The surface this nanobody covers on its target, a DinB family protein from Cyanophyceae, is mostly helical, with nonpolar side chains set among charged and polar ones. All structures and changes in binding described here are computed, not measured.

Target sequence: MLVEHFQMLARYNSLANHKLYQVCSQLSDTERKQNRPAFFKSIHGTLNHILVGDRIWLTRFAGKQIPSTMLDAILYEDYEELWTARRVEDEQIETFVANLTAEFLHGTIEYVNNAGKTCADPVNLLVAHFFNHQTHHRGQIHDMVTQTTISPPSLDMHRLIRP

Starting nanobody: DVQLVESGGGLVQPGGSLRLSCAASGRTLSKYPMGWFRQAPGKAREFVVAITASGLTEDAVSLEGRFTISRDNAKNTVYLQINSLRPEDTAVYYCASSRGPYTYDLRSPDGYDYWGQGTLVTVSS

Backbone model:
């Protein structure tokens, strides 16, 4: 049940990212990078932040230390390179959840957070946070798209899973 | 036992092209991520390009698209096409595969479990 639930969330994540990146591809590079009153400043900046968060958590789930280069806020300046990386990351995420076990999910992982503090947290909570973090920031991008001439995509989970 | 064997290295002139091969035995390579890395003298292994199990590819941005990975499933072989070679491309080139059907980091040597012995590419005038 919990494994299947996370597998559904990973499929939604892939579908949502595809739809959002397709809509954002209709904007010029200048519009995607335009500084806005947003936490990560721009659409492009927020898209990069989601990817940074994904790579950080996948590394932690593997029990590995975060390299300093992974904390970079802008991984890809070019939109097509960013979109390629997003597609690859979404496949890796789907494969990650396809290989989840109840044993792993019932466990705890110890990690060092971005502030240098040692944490120990339930794996099932962190996997839930992983998908929640993406949804949170996709909402920020959706809002920024409404400030442009392009209509934002519908990202309702049930509509993407059951088209 | 999984074995990866690189071949095709050699001496080339700047601006030339070269194709490296990585033949796999002990597994069906199309079921696993595969990567190409390189190591110049005195430097750490550096990401070049990777291919996922489904065939999606990602290359190092700093290499400006000059490096392309491809896969021949019938021959159980992965290739690295290197174009517009520069002296700074001189390195030992390694192919790598993950133990499982995914790796947490396609772009880091730590994300891979099986490595070939490498093939030397030398770029000189």

Numbering runs sequentially along each chain and follows no antibody scheme. Every edit is in the binder, and each mutant is compared with the current lead, initially the starting nanobody.

## Mutant 1

In CDR2, Leu56 rests against target Arg87, Val88 and Glu91; in CDR3, Tyr102 meets target Gln92, Thr95 and Phe96. Is predicted binding lower or higher after L56I+Y102E?

Result: Much lower. The mutant cannot be placed reliably on the target. Putting a charge where a ring packed may be costly, but either edit could be responsible.

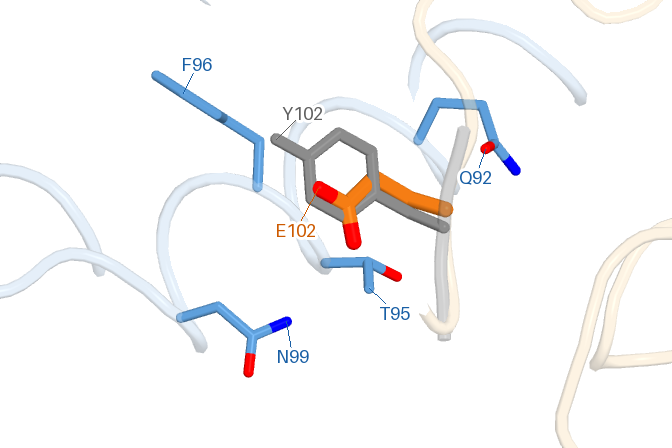
Y102E beside target Gln92, Thr95 and Phe96, with the old side chain gray, the new one orange and target residues blue. Throughout, dashed lines are the polar contacts of just the one model drawn; the text follows the consensus of the predictions, so the two can differ.

## Mutant 2

In CDR3, Tyr104 touches target Thr59, Ala62 and Lys64, while Arg107 pairs with target Glu89 but lies against the target's like-charged Arg55. Does Y104L+R107K damage the interface?

Result: Yes, predicted binding suffers greatly, and no dependable complex emerges. Lysine keeps the charge, so the loss may involve arginine's shape, tyrosine's ring or both.

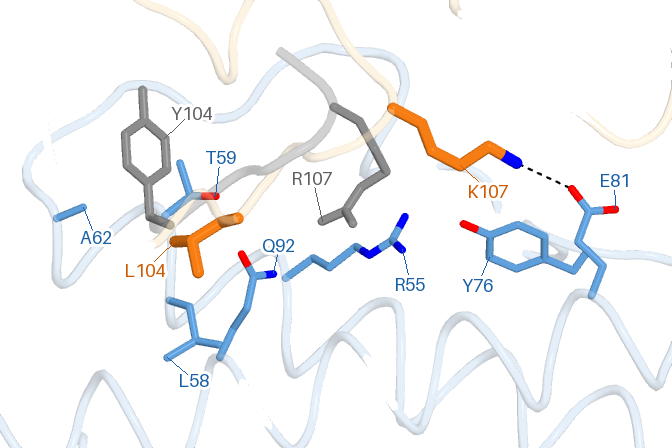
Y104L+R107K near target Arg55, Thr59 and Ala62.

## Mutant 3

Thr52 in CDR2 hydrogen-bonds to target Glu91, which binder Leu56 also touches. How does T52S+L56V change binding?

Result: It sharply erodes predicted binding, leaving the binder's placement uncertain. Each edit removes a carbon, which may loosen the fit around Glu91.

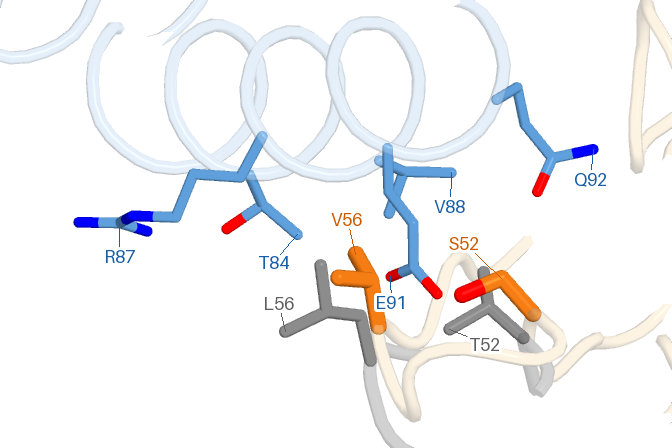
T52S+L56V overlaid on the earlier pose, by target Arg87, Val88 and Glu91.

## Mutant 4

Binder Tyr102 lies against target Gln92, Thr95 and Phe96, and binder Arg107 forms a salt bridge with target Glu89. Does Y102F+R107Y lower or raise predicted binding?

Result: It lowers it greatly, with no trustworthy contacts to inspect. The hydroxyl at 102 and the charge at 107 disappear together, so their effects cannot be separated.

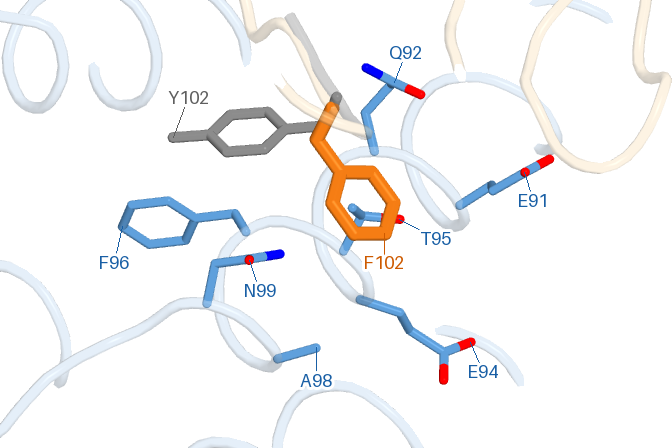
Y102F overlaid on the earlier pose, by target Gln92, Thr95 and Phe96.

## Mutant 5

Binder Leu56 sits on the target helix at Arg87, Val88 and Glu91. Would L56F harm the interface?

Result: Yes, binding is expected to suffer badly, and the binder finds no clear position. This single edit suggests that a broad, rigid ring fits poorly in leucine's place.

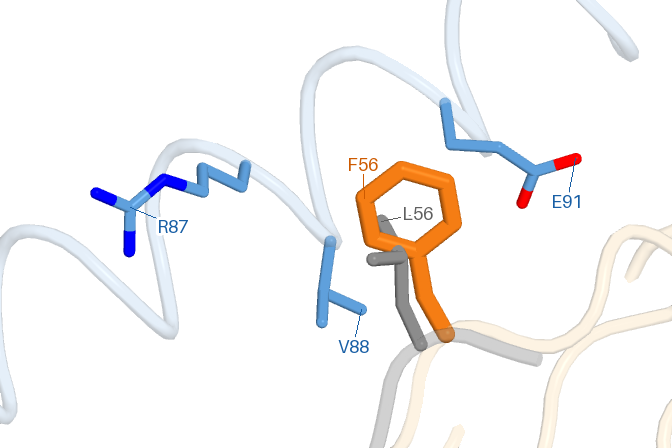
L56F beside target Arg87, Val88 and Glu91.

## Mutant 6

Arg99 in CDR3 has no lasting contact with the target, while Arg107 lies by target Arg55 and Glu89. What does R99W+R107F do to binding?

Result: It boosts predicted binding, and this mutant becomes the current lead. Trp99 meets target Ala62 and Lys64, and Phe107 covers target Thr84, Ala85 and Val88. The binder shifts: its Tyr102 gains a hydrogen bond to the backbone of target Leu58, while its Glu58 gives up target Arg55, Tyr76 and Ala85 for Thr84. New nonpolar packing and less repulsion from Arg55 plausibly outweigh the lost salt bridges, though neither edit can be credited alone.

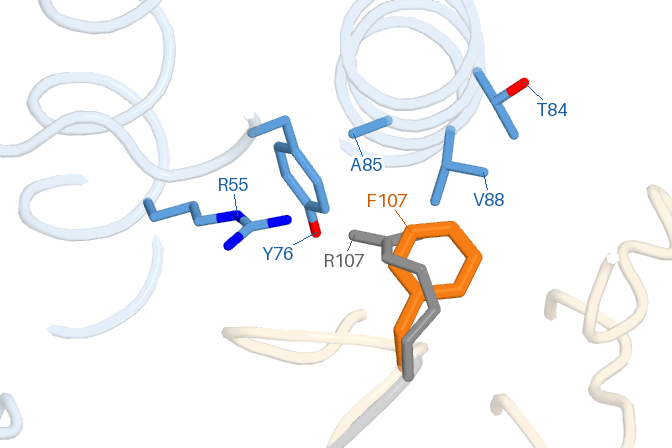
R107F near target Arg55, Thr84, Ala85 and Val88, with the old binder overlaid on the new pose.

## Mutant 7

Ser54 in CDR2 touches and hydrogen-bonds to target Glu91. Is modelled binding weaker or stronger after S54K?

Result: Stronger, and the edit joins the current lead. Lys54 lies against Glu91 without the hydrogen bond. Binder Pro101 moves from target Thr95 to Asn99, binder Tyr102 picks up Thr95, and binder Tyr104 trades target Pro67 for Met70. A positive charge may suit this acidic spot, although no salt bridge appears.

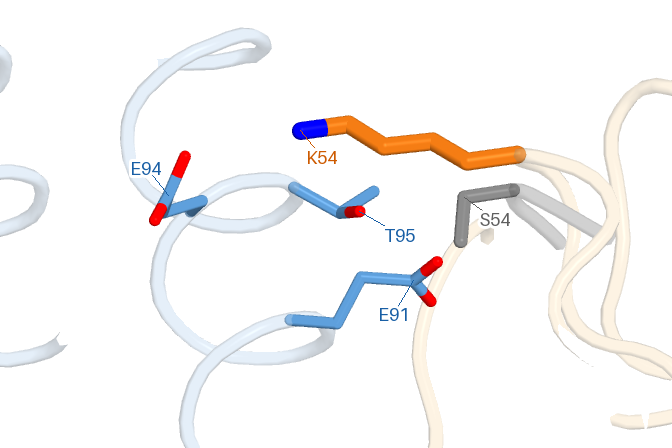
S54K beside target Glu91, Glu94 and Thr95.

## Mutant 8

In CDR3, Trp99 now only grazes target Lys64, and Pro101 rests on target Asn99. Does W99Y+P101T hurt the interface?

Result: Yes, predicted binding falls steeply. Tyr99 holds no consistent contact, while Thr101 hydrogen-bonds to Asn99. These contacts hardly explain so large a drop; proline's rigidity or tryptophan's bulk may support the loop.

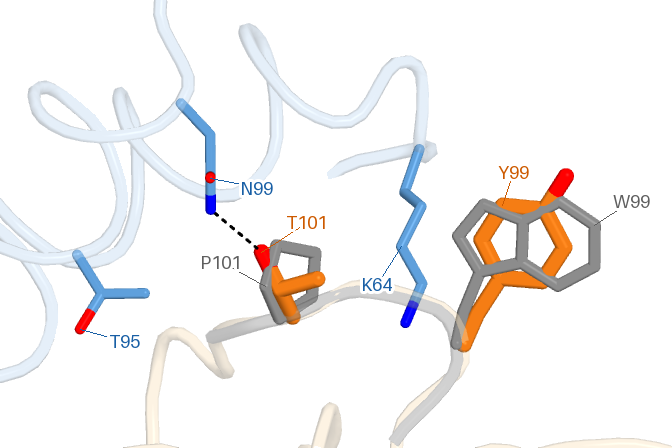
W99Y+P101T near target Lys64, Thr95 and Asn99.

## Mutant 9

Asp105 in CDR3 forms a salt bridge with target Arg55. How does D105R affect binding?

Result: It severely weakens predicted binding, and no reliable arrangement is found. Reversing the charge probably turns attraction to Arg55 into repulsion.

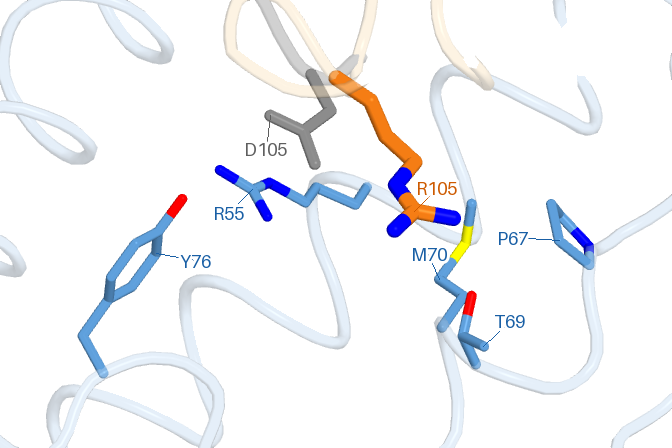
D105R overlaid on the earlier pose, by target Arg55, Pro67 and Met70.

## Mutant 10

Binder Leu56 contacts target Val88 and Glu91, and binder Asp105 pairs with target Arg55. Is computed binding lower or higher after L56P+D105R?

Result: Far lower, with the complex unresolved. D105R is already damaging alone, so any added cost of proline's constrained backbone is hidden.

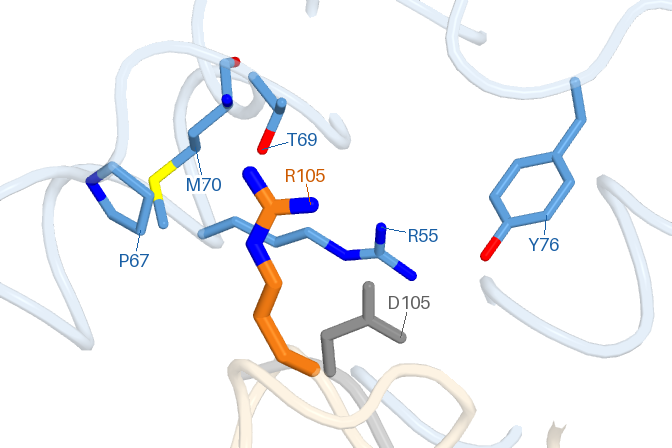
D105R overlaid on the earlier pose, near target Arg55, Thr69 and Tyr76.

## Mutant 11

Thr103 in CDR3 makes a backbone hydrogen bond to target Gln92, and Asp105 offsets the charge of target Arg55. Would T103S+D105Q damage the interface?

Result: Yes, predicted binding suffers heavily, and the docking is uncertain. Serine could keep a backbone bond, whereas neutral glutamine cannot form a salt bridge. That makes D105Q the likelier cause, though it is not tested alone.

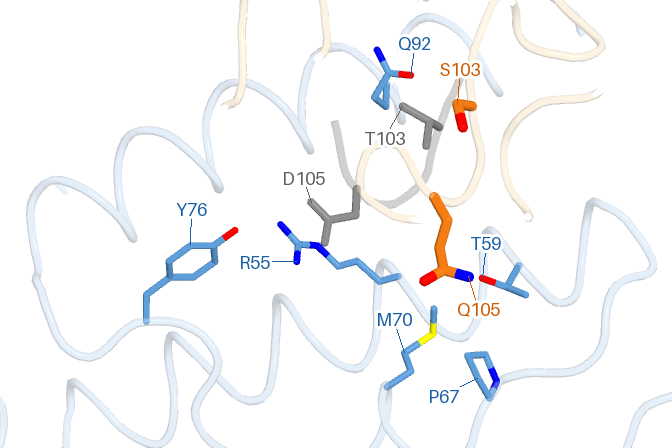
T103S+D105Q near target Arg55 and Gln92.

## Mutant 12

Binder Tyr102 nestles among target Leu58, Gln92, Thr95 and Phe96, while Asp113 in CDR3 forms a salt bridge with target Lys64. How does Y102S+D113M change binding?

Result: It greatly erodes expected binding, with no convincing placement. Both a packed ring and a charge pair are removed, and either could matter.

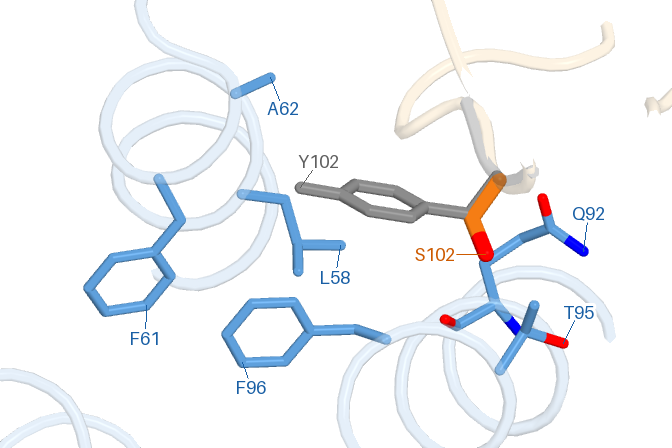
Y102S overlaid on the earlier pose, by target Leu58, Gln92, Thr95 and Phe96.

## Mutant 13

Binder Tyr102 spans target Leu58, Gln92, Thr95 and Phe96. Does predicted binding fall or rise with Y102S alone?

Result: It falls sharply, again without a dependable structure. Losing the ring is enough even with binder Asp113 intact, probably because serine is too small and polar to cover this patch.

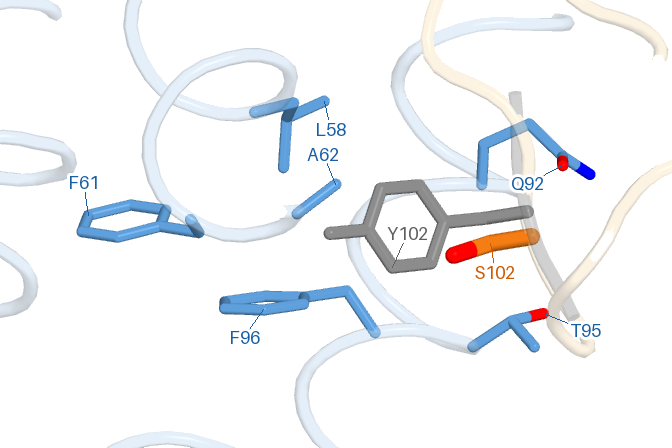
Y102S among target Leu58, Phe61, Gln92 and Phe96.

## Mutant 14

Binder Thr52 hydrogen-bonds to target Glu91, and Asp110 in CDR3 brushes target Pro67 and Thr69. Does T52D+D110I impair the interface?

Result: Yes, modelled binding is much worse, and the new contacts cannot be trusted. Aspartate at 52 may repel Glu91, but the isoleucine could also contribute.

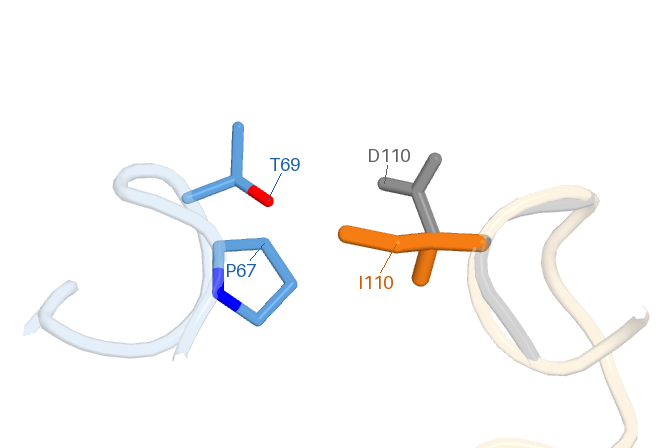
D110I overlaid on the earlier pose, by target Pro67 and Thr69.

## Mutant 15

Binder Tyr102 contacts target Leu58, Gln92, Thr95 and Phe96. Binder Tyr104 touches target Arg55 and Met70, with a backbone hydrogen bond to Arg55. What does Y102W+Y104A do to binding?

Result: It greatly boosts predicted binding, and both edits enter the current lead. Trp102 keeps those packing partners and adds target Phe61 and Ala62. Ala104 loses the hydrogen bond but tucks against target Arg55, Leu58 and Thr59. The larger ring probably fills the mostly nonpolar patch better, and alanine may let the loop sit closer. The gain belongs to the pair.

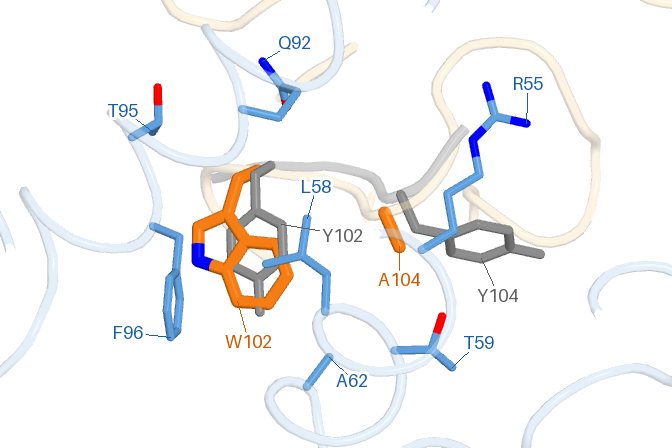
Y102W+Y104A among target Arg55, Leu58, Thr59, Ala62 and Phe96.

## Mutant 16

Pro33 in CDR1 makes only glancing contact with target Gln92. Is predicted binding lower or higher after P33K?

Result: Much lower, with no well-defined complex. So light a contact does not explain the loss; a long, charged side chain may disturb the neighbouring binder loops.

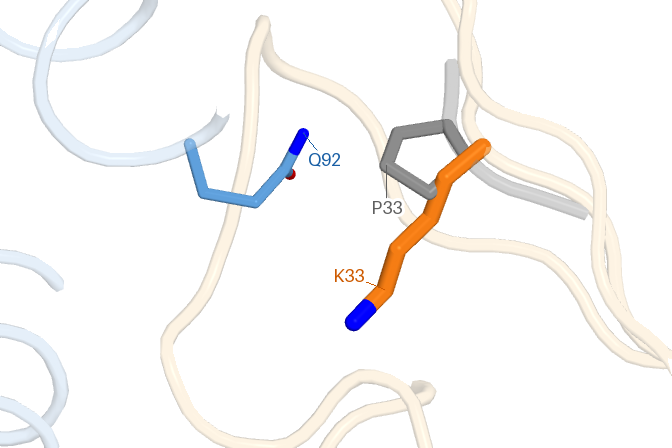
P33K overlaid on the earlier pose, by target Gln92.

## Mutant 17

Binder Lys54 leans on target Glu91, and binder Ala104 on target Arg55, Leu58 and Thr59. Would restoring the original residues with K54S+A104Y harm the interface?

Result: Yes, predicted binding suffers greatly. Ser54 regains its hydrogen bond to Glu91 and Tyr104 its backbone bond to Arg55, but position 104 no longer touches Leu58 or Thr59. Close packing and lysine's charge may be worth more than those bonds, although the two reversals are not separated.

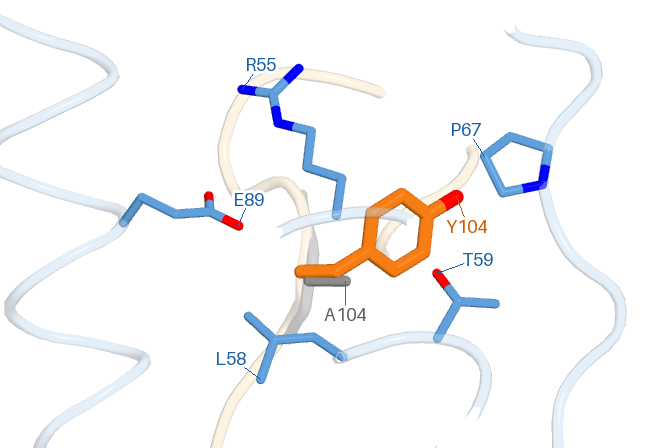
A104Y near target Arg55, Leu58 and Thr59.

## Mutant 18

Binder Thr52 both touches and hydrogen-bonds to target Glu91. How does T52Y alter binding?

Result: It erodes predicted binding, so the current lead stands. Tyr52 lies against target Val88 and Glu91 without the hydrogen bond. Binder Ala53 gains contact with Glu91, but binder Lys54, Leu56 and Glu58 lose target Glu91, Val88 and Thr84, respectively. The ring seems to displace its CDR2 neighbours.

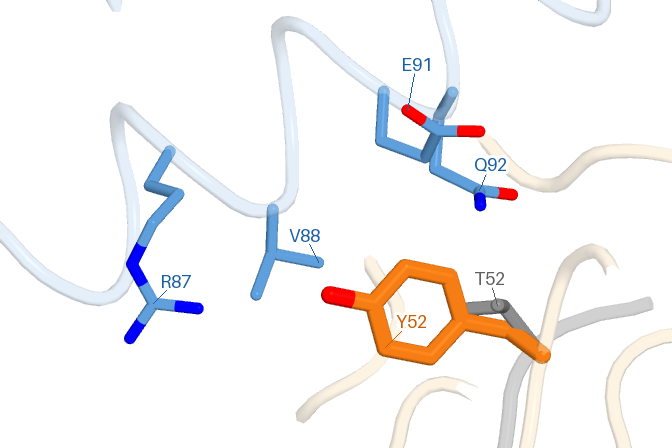
T52Y beside target Arg87, Val88, Glu91 and Gln92.

## What this target wants

The best design is mutant 15, which carries S54K+R99W+Y102W+Y104A+R107F. It is predicted to bind far better than the starting nanobody, and its interface is modelled with confidence.

Final sequence: DVQLVESGGGLVQPGGSLRLSCAASGRTLSKYPMGWFRQAPGKAREFVVAITAKGLTEDAVSLEGRFTISRDNAKNTVYLQINSLRPEDTAVYYCASSWGPWTADLFSPDGYDYWGQGTLVTVSS

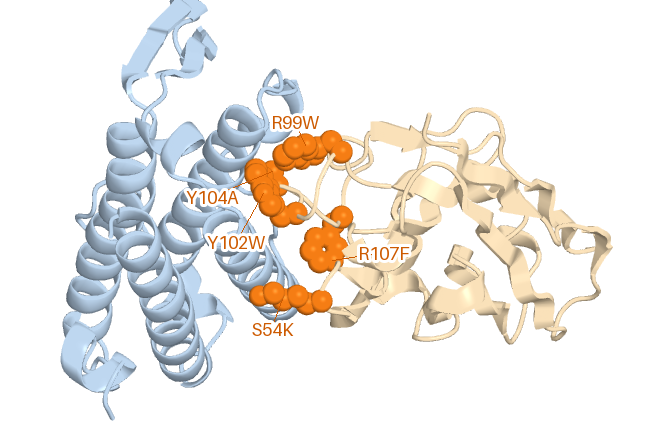
The whole final complex, with the target pale blue, the binder pale orange and side chains that differ from the start as orange spheres.

The predictions favor a CDR3 that lays nonpolar side chains across the target's helices. Tryptophan at 102 covers target Leu58, Phe61, Ala62, Gln92, Thr95 and Phe96, paired with a small alanine at 104. Phenylalanine at 107, over target Ala85 and Val88, is favored together with tryptophan at 99, by target Ala62 and Lys64. Around them, binder Asp105 and Asp113 pair with target Arg55 and Lys64, and binder Thr103 makes a backbone hydrogen bond to target Gln92.

In CDR2, the predictions favor surrounding target Glu91 with a hydrogen-bonding threonine at 52, lysine at 54 and leucine at 56. Single edits argue against tyrosine at binder position 52, phenylalanine at 56, serine at 102, arginine at 105 and lysine in place of Pro33. An added hydrogen bond is no assurance of better predicted binding here if packing is lost along with it.